# A minibinder interface on a flavin reductase-like protein

A histidine near the C-terminus stands out in this site on the flavin reductase like domain-containing protein from Sphingomonadaceae. It lies beside a hydrophobic patch bordered by acidic side chains.

Target sequence: MGEALTAALAARSLKEQMEIGLRRLGKPVAVITCWDGERRWAKTATSVTDLSMDPPSLLICIDRQAGVYAPITRGANFCVNILHADQLAISEQCGGEERGEGRFREGRWDSAACGTPYLRGCEASFVCEYQTHMDHGTGAIIIGAVSEVQIGTGEVDPLIYVDGHYAHPATDL

Starting minibinder: VLPPMTESALRFFLGQLKSRSLAVVRRRARRYIKYLRRKARRAAGDDNDDVEDDEDEVDAQVEELYAEAAALA

Backbone model:
């Protein structure tokens, strides 16, 4: 009874169960950018976290098939651009709607001193020096030491992704 | 003709009506519509990003966005 009932209740695969569970995880929307010496790369990502304040460090997770993977894991600096609620178009552009230089059509993009692209007018941009990475399954963990910060000047209103759609924080009323 | 709007985008704009000013909501919707218009022109083979939008047409398409979003309720 226990085994048969358990199998019937677990009709979904473990991967499908994980996907359903992950819809409940609210995530910031960021665009990861880098320069490989020839071209610039961009990828929308939602796996970003602070790691350390001493030294100042961030952690990101990216799919190993993403265009940014090869240059970053070979030691390119990268930028974590935290998107604002005004920047839905940029999230879609960099998330798969465009390829190559098309990922830079929407938005105002500048270069840091090291050549790394960053987005103006987002919540914040963190230029990172590559430190290390670890491959695991289809993904990679990448650690960057923060070397430069650009901070948005408007009200804090970040672009969020949760339950399969974009969202934003509610304000108190 | 604009590409179909995703449920994700429609839910985003519906959510803003609860907690953001009409001016903010309108500005964000117009920006997104203008992006969709540029995207549609490129898909039709017109690679000119300097084309100025017809602002009345943009406003009509913003109205269509919210009509489509209301249908999700």
């Amino acid at each position: 009874m226990g085994e048969a009932l358990t199998a019937a209740l677990a009709a979904r695969s473990l991967k499908e169960q994980m996907e359903i569970g992950l819809r409940r995880l609210g995530k910031p929307v960021a665009v990861i950018t880098c320069w490989d010496g020839e071209r610039r790369w961009a990828k929308t990502a939602t796996s970003v976290t602070d790691l350390s304040m001493d030294p100042p460090s961030l952690l990101i997770c990216i799919d190993r098939q993403a265009g940014v993977y090869a240059p970053i894991t070979r030691g390119a600096n990268f930028c974590v651009n935290i998107l604002h609620a005004d920047q839905l178009a940029i999230s879609e552009q960099c998330g798969g709607e465009e390829r190559g230089e098309g990922r830079f059509r929407e938005g105002r993009w500048d270069s840091a001193a090291c050549g790394t692209p960053y987005l103006r007018g987002c919540e914040a941009s963190f230029v990172c020096e590559y430190q290390t990475h670890m491959d695991h399954g289809t993904g990679a963990i990448i650690i960057g030491a923060v070397s430069e910060v650009q901070i948005g000047t408007g009200e804090v209103d970040p672009l969020i992704y949760v339950d399969g759609h974009y969202a934003h924080p509610a304000t108190d009323l | 003709v604009l590409p179909p709007m995703t449920e994700s985008a429609l839910r985003f704009f519906l959510g803003q009506l609860k907690s953001r000013s009409l001016a903010v909501v309108r500005r964000r919707a117009r920006r997104y519509i203008k992006y969709l218009r540029r995207k549609a022109r490129r898909a039709a083979g017109d690679d000119n990003d300097d084309v100025e939008d017809d602002e009345d047409e943009v406003d009509a398409q913003v109205e269509e966005l919210y009509a489509e979003a209301a249908a999700l309720a």

All structures and binding changes here are computed, not measured, and reflect how a structure prediction model rates each variant's interface.

The binder has 73 residues, so every higher residue number belongs to the target. On the binder's first helix, Phe12 lies against the patch around target Leu88, Leu159 and Tyr166, while Gln16 and the nearby loop residue Arg20 meet the histidine, His168. The second helix presents Tyr32, Tyr35 and a row of arginines. Each mutant is made from, and compared with, the incumbent, the best design so far.

## The N-terminal edge

Thr6Gly leaves predicted binding essentially unchanged, and the starting design remains the incumbent. This loop threonine only grazes target Glu92, and glycine makes no lasting contact, so the side chain appears dispensable.

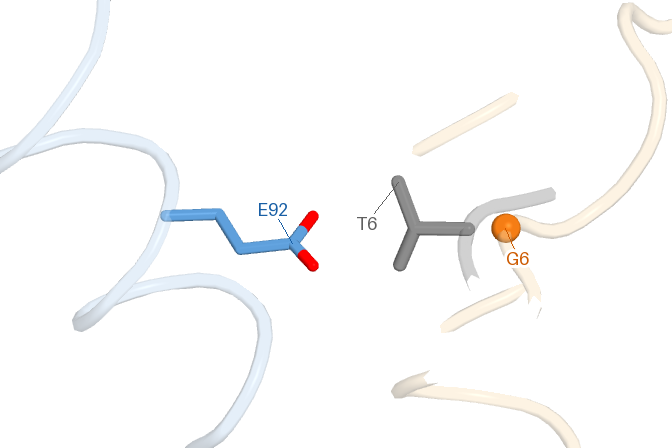
Thr6Gly beside target Glu92, with the old side chain in gray, the new in orange and target residues in blue. In every panel, a dashed line is a polar contact in that particular model; only those that persist from model to model count as bonds in the text.

Ser8Thr with Arg42Lys is predicted to diminish binding. In the first helix, Ser8 rests on target His165 and hydrogen-bonds to the backbone of Tyr166. The branched threonine touches both residues but loses that bond. In the second helix, Lys42 gains a salt bridge to target Glu98 yet stays near the like-charged Arg105. The lost bond is a plausible cause, though neither mutation is isolated.

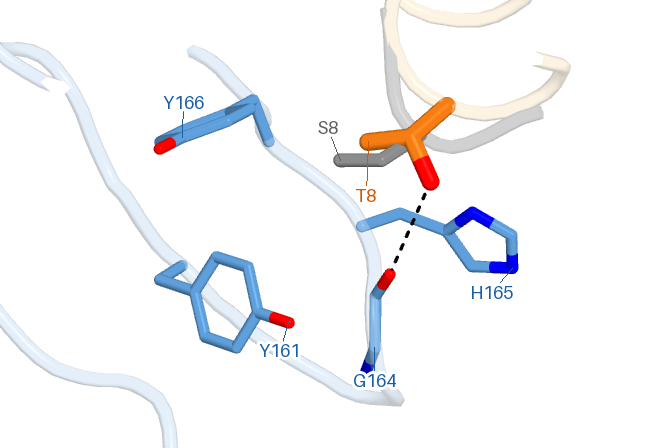
Ser8Thr with target Tyr161, Gly164, His165 and Tyr166.

## The tyrosines of the second helix

With Tyr32Glu, predicted binding is far weaker. The tyrosine lies against target Leu88 and Glu92 and hydrogen-bonds to the latter, whereas the mutant cannot be placed reliably on the target. Glutamate probably both removes the ring's packing and brings a negative charge up against Glu92.

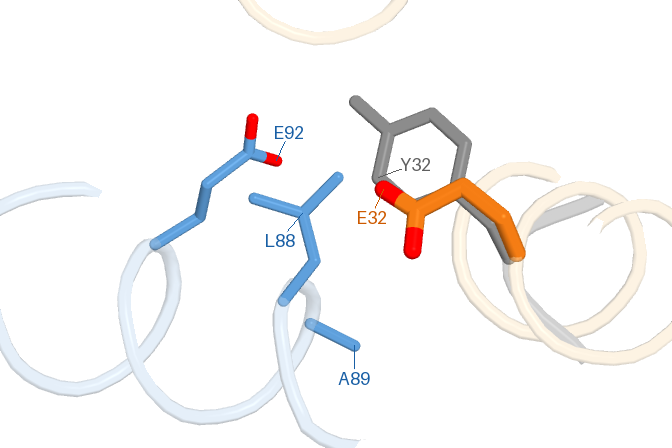
Tyr32Glu laid onto the earlier design's pose, with target Leu88, Ala89 and Glu92.

Ser19Gly, Tyr32Arg and Lys39Arg together are expected to hurt binding badly, and no dependable pose emerges. In the incumbent, Ser19 only brushes target His168 and Ala170, and Lys39 has no stable partner, so suspicion falls on position 32. A charge complementary to Glu92 may not replace the ring, although glycine could also loosen the first helix.

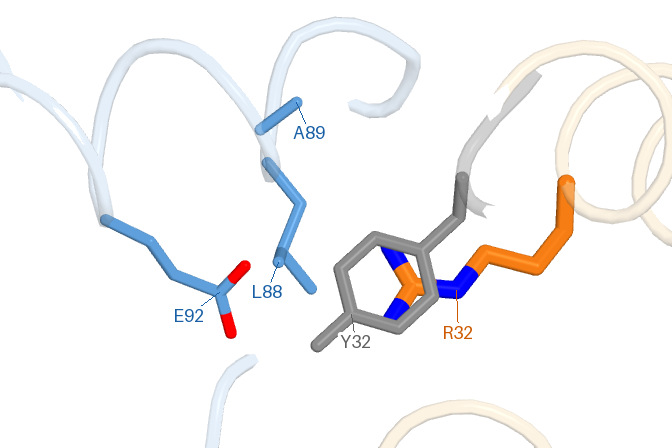
Tyr32Arg with target Leu88, Ala89 and Glu92.

Tyr35Leu with Lys39Met greatly reduces predicted binding, again leaving the binder's placement uncertain. Tyr35 spans target Ala89 and Glu106, a reach the shorter leucine may lack. A contribution from Met39 cannot be excluded.

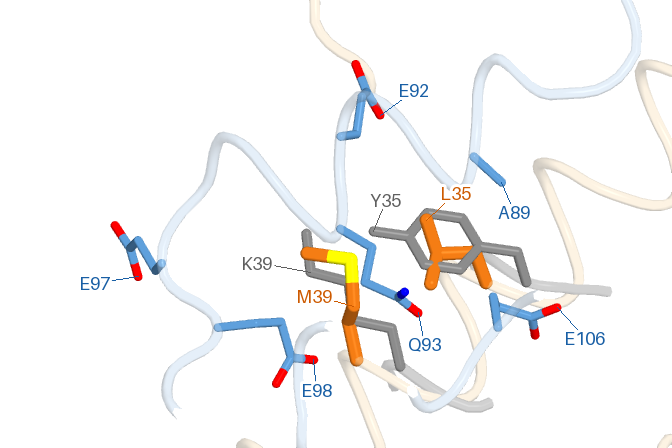
Tyr35Leu and Lys39Met with target residues including Ala89, Glu92 and Glu106.

## Around the target's aspartates and hydrophobic patch

Predicted binding is weaker for the mutant combining Ser8Leu, Arg20Asn and Asp49Tyr. Arg20 forms a salt bridge with target Asp157 and hydrogen-bonds to His168 and the Pro169 backbone, while the short, neutral asparagine hardly reaches this region. Leu8 gives up the bond to the Tyr166 backbone, and loop position 49 loses its faint contact with target Arg105. Any of these losses may contribute.

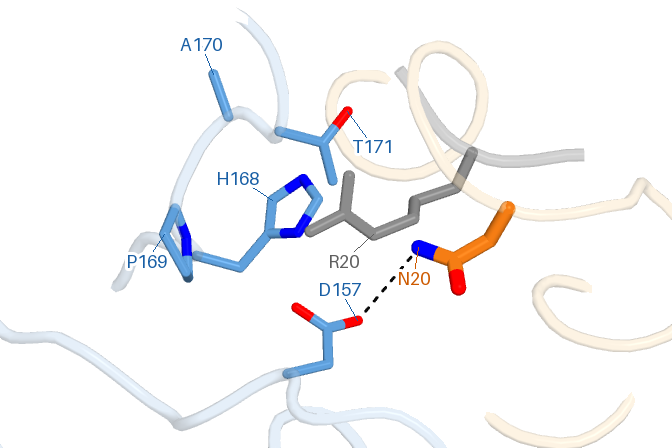
Arg20Asn with target Asp157 and His168 through Thr171.

Lys18Gln, Arg27Gln and Arg28His leave predicted binding about the same and are not kept. Position 18 has no steady partner either way. On the second helix, Gln27 trades a salt bridge with target Asp86 for a hydrogen bond. His28 still sits against Ala85 and Asp86 but lacks the bridges to Asp86 and Asp157. These charges seem negotiable, though new contacts elsewhere may compensate.

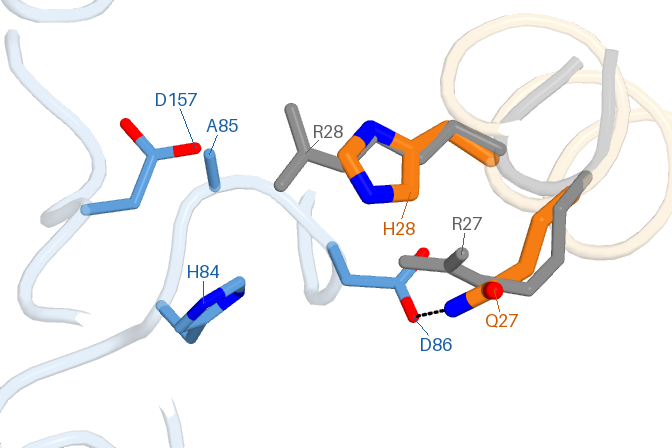
Arg28His and Arg27Gln with target His84, Ala85, Asp86 and Asp157.

Arg20Glu alone is predicted to diminish binding. Glutamate still touches and hydrogen-bonds to target His168, but it loses the Pro169 backbone bond and puts a negative charge beside Asp157. Taken with the asparagine mutant, this suggests that the position suits a long, positive side chain.

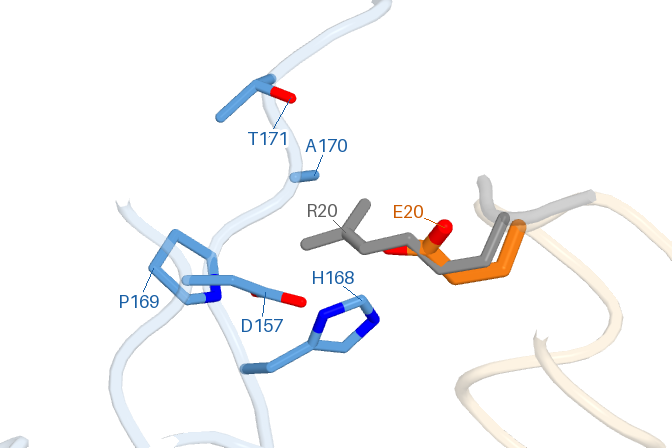
Arg20Glu with target Asp157 and His168 through Thr171.

For Arg11Tyr, Phe12Leu and Tyr32Val together, predicted binding is sharply reduced, with no trustworthy pose. Arg11 normally leans on target His165, while Phe12 and Tyr32 both cover Leu88. Shrinking both aromatic residues probably strips away much of the hydrophobic contact, but the individual effects cannot be separated.

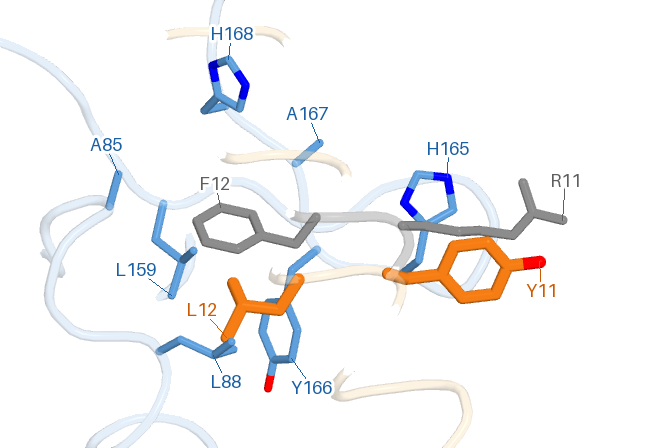
Phe12Leu and Arg11Tyr laid onto the earlier design's pose, with target residues including Leu88, Leu159, His165 and Tyr166.

Arg31Lys with Val51Ala is predicted to boost binding, and this mutant becomes the incumbent. On the second helix, Lys31 replaces a salt bridge to target Asp86 with a hydrogen bond to its backbone. Loop position 51 makes no steady contact before or after, and binder Ser19 gains a hydrogen bond to His168. These shifts do not reveal which mutation matters.

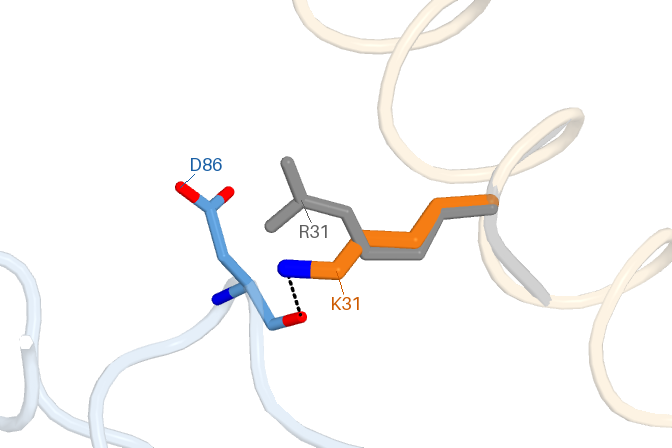
Arg31Lys beside target Asp86.

## The flanks of the site and the third helix

Arg20Thr with Tyr35Leu makes predicted binding much weaker, and the model finds no convincing arrangement. Threonine cannot reproduce the salt bridge to target Asp157, and the ring against Ala89 and Glu106 is gone. Both mutants carrying Leu35 lose their pose, which implicates it without isolating it.

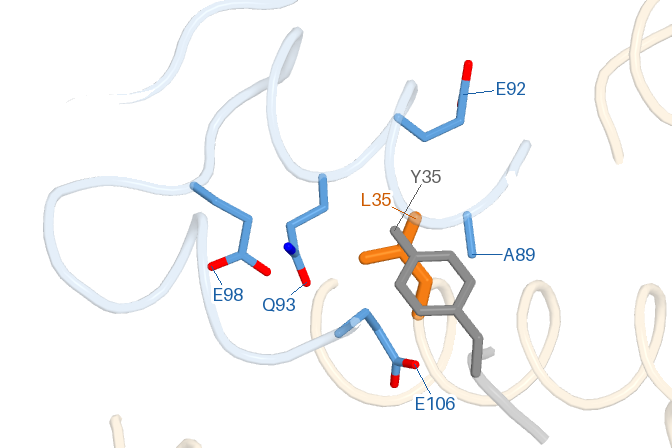
Tyr35Leu with target Ala89, Glu92, Gln93, Glu98 and Glu106.

Ser8Trp with Ser19Tyr is expected to hurt binding severely. Both rings find surfaces: Trp8 on target Leu88, His165 and Tyr166, and Tyr19 on His168 and Ala170. However, the serines' hydrogen bonds disappear, and binder Arg11 and Arg20 no longer rest against their histidines. The added bulk apparently disturbs a closer polar fit.

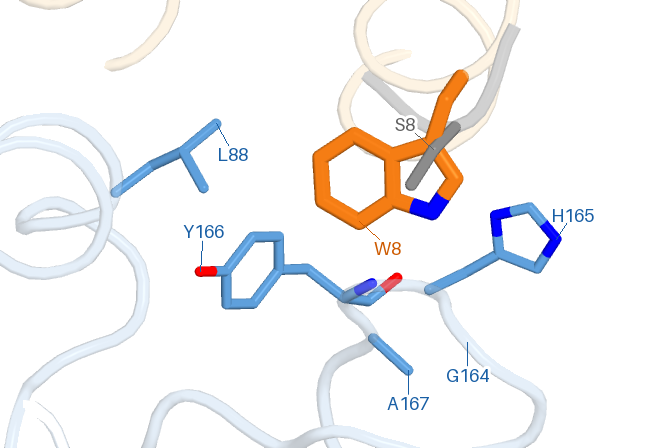
Ser8Trp, with the old binder laid onto the new pose, near target Leu88, His165 and Tyr166.

With Tyr66Phe, predicted binding is improved, and the mutation is carried forward. It removes a hydroxyl from the third helix, where neither residue holds a target contact. Elsewhere, binder Tyr32 gains packing on Ala89, Lys31 switches to a salt bridge with Asp86, and Arg28 loses its own bridge there. The effect is presumably indirect, and the contacts do not clearly explain it.

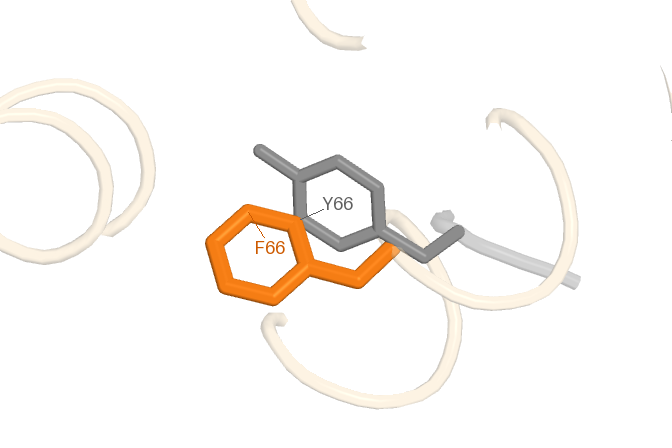
Tyr66Phe, with no target residue close enough to be drawn.

## The face of the first helix

Ser8Asn, Gln16Tyr and Arg38Asn together are predicted to diminish binding greatly, leaving no reliable pose. In the incumbent, Ser8 bonds to the target's Tyr166 backbone, Gln16 lies on His168, and Arg38 of the second helix pairs with Glu106. Disturbing such separate parts of the interface at once may be too much, and no single cause can be assigned.

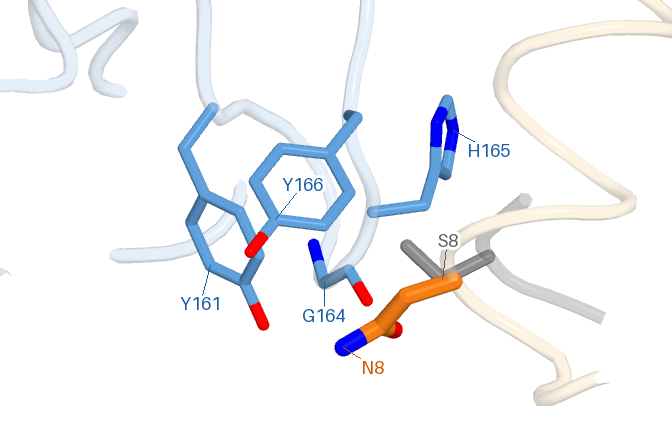
Ser8Asn with target Tyr161, Gly164, His165 and Tyr166.

Predicted binding is far weaker with Ala9Tyr. The alanine scarcely meets target Leu88 and Glu92, whereas tyrosine presses on both, reaches Tyr166 and hydrogen-bonds to Glu92. Meanwhile, binder Arg28 loses its packing on Ala85, and Tyr32 on Ala89. The large ring may crowd the second helix out of position, so extra local contact need not mean a better interface.

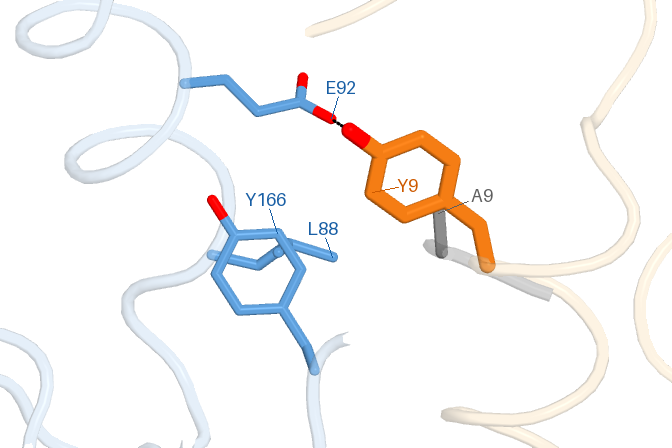
Ala9Tyr with target Leu88, Glu92 and Tyr166.

The combination of Arg11Ser, Phe12Leu and Gln16Met reduces predicted binding. Ser11 still touches target His165, and Met16 stays on His168 while adding a hydrogen bond to it through the binder's backbone. Leu12 keeps most of the patch and reaches His168, but loses Ala85, as does binder Arg28. Poorer filling of the patch is a reasonable, unproven explanation.

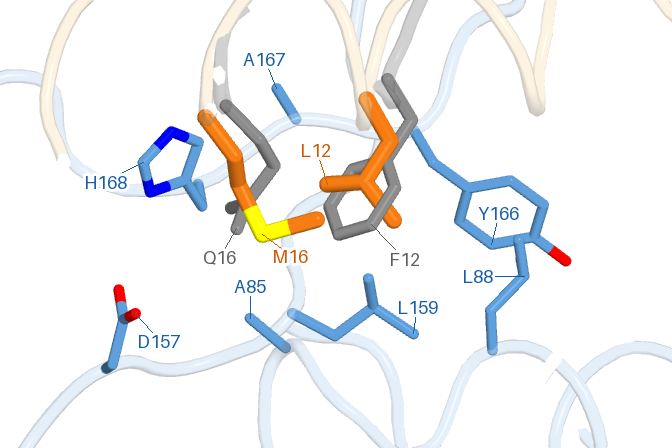
Phe12Leu and Gln16Met with target residues including Ala85, Leu88, Leu159 and His168.

Met5Phe, Ser19Asp and Lys31Arg together give stronger predicted binding, and all are kept. Asp19 retains the hydrogen bond to target His168 and now also lies against it, and a carboxylate is a natural acceptor for a histidine NH. Arg31 preserves the salt bridge to Asp86, while loop position 5 has no lasting target contact in either form. Asp19 is the most visible change, but its share is not isolated.

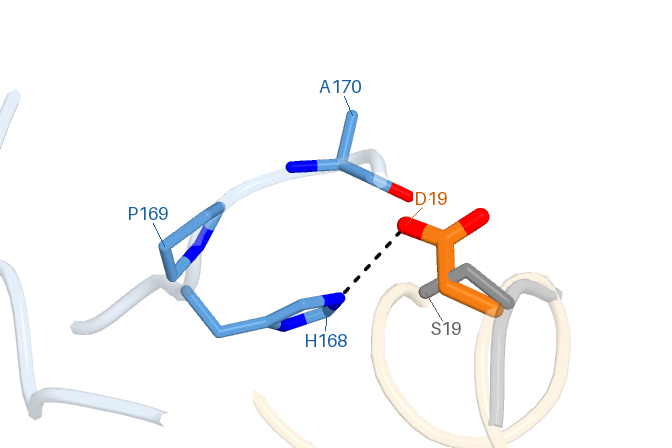
Ser19Asp with target His168, Pro169 and Ala170.

## The whole interface

This last mutant is the best overall, with predicted binding far stronger than the starting design's. It carries Met5Phe, Ser19Asp, Val51Ala and Tyr66Phe, with position 31 back to arginine. Of the changed residues, only Asp19 steadily touches the target.

Final sequence: VLPPFTESALRFFLGQLKDRSLAVVRRRARRYIKYLRRKARRAAGDDNDDAEDDEDEVDAQVEELFAEAAALA

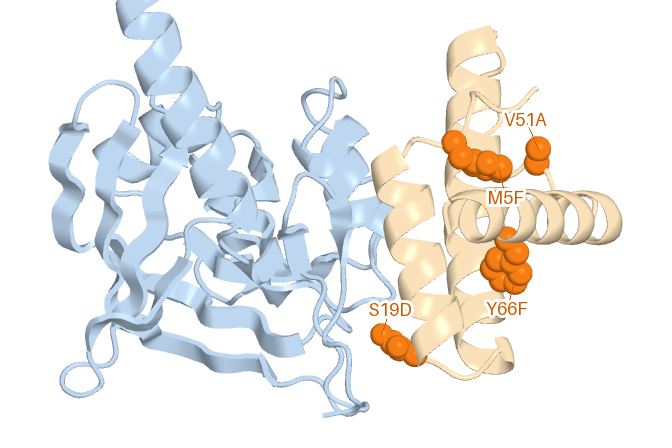
The final complex, with the target in pale blue, the binder in pale orange and side chains that differ from the start as orange spheres.

The predictions favor an aromatic center on the binder: Phe12 on the patch around target Leu88, Leu159 and Tyr166, Tyr32 against Leu88 and Glu92, and Tyr35 across Ala89 and Glu106. Among these, only Tyr32 is supported by a single mutation.

Around that center, they favor a long, positive residue at binder position 20 for target Asp157, and a small hydrogen-bonding residue such as aspartate at 19 for His168. Serine at 8 appears to suit the Tyr166 backbone, although it is never changed alone. Either lysine or arginine at 31 can serve Asp86.

They disfavor acidic residues at binder positions 20 and 32, which face target carboxylates, and a bulky ring at 9. With less certainty, they also argue against larger side chains at 8 and against replacing the central aromatic rings with smaller aliphatic groups.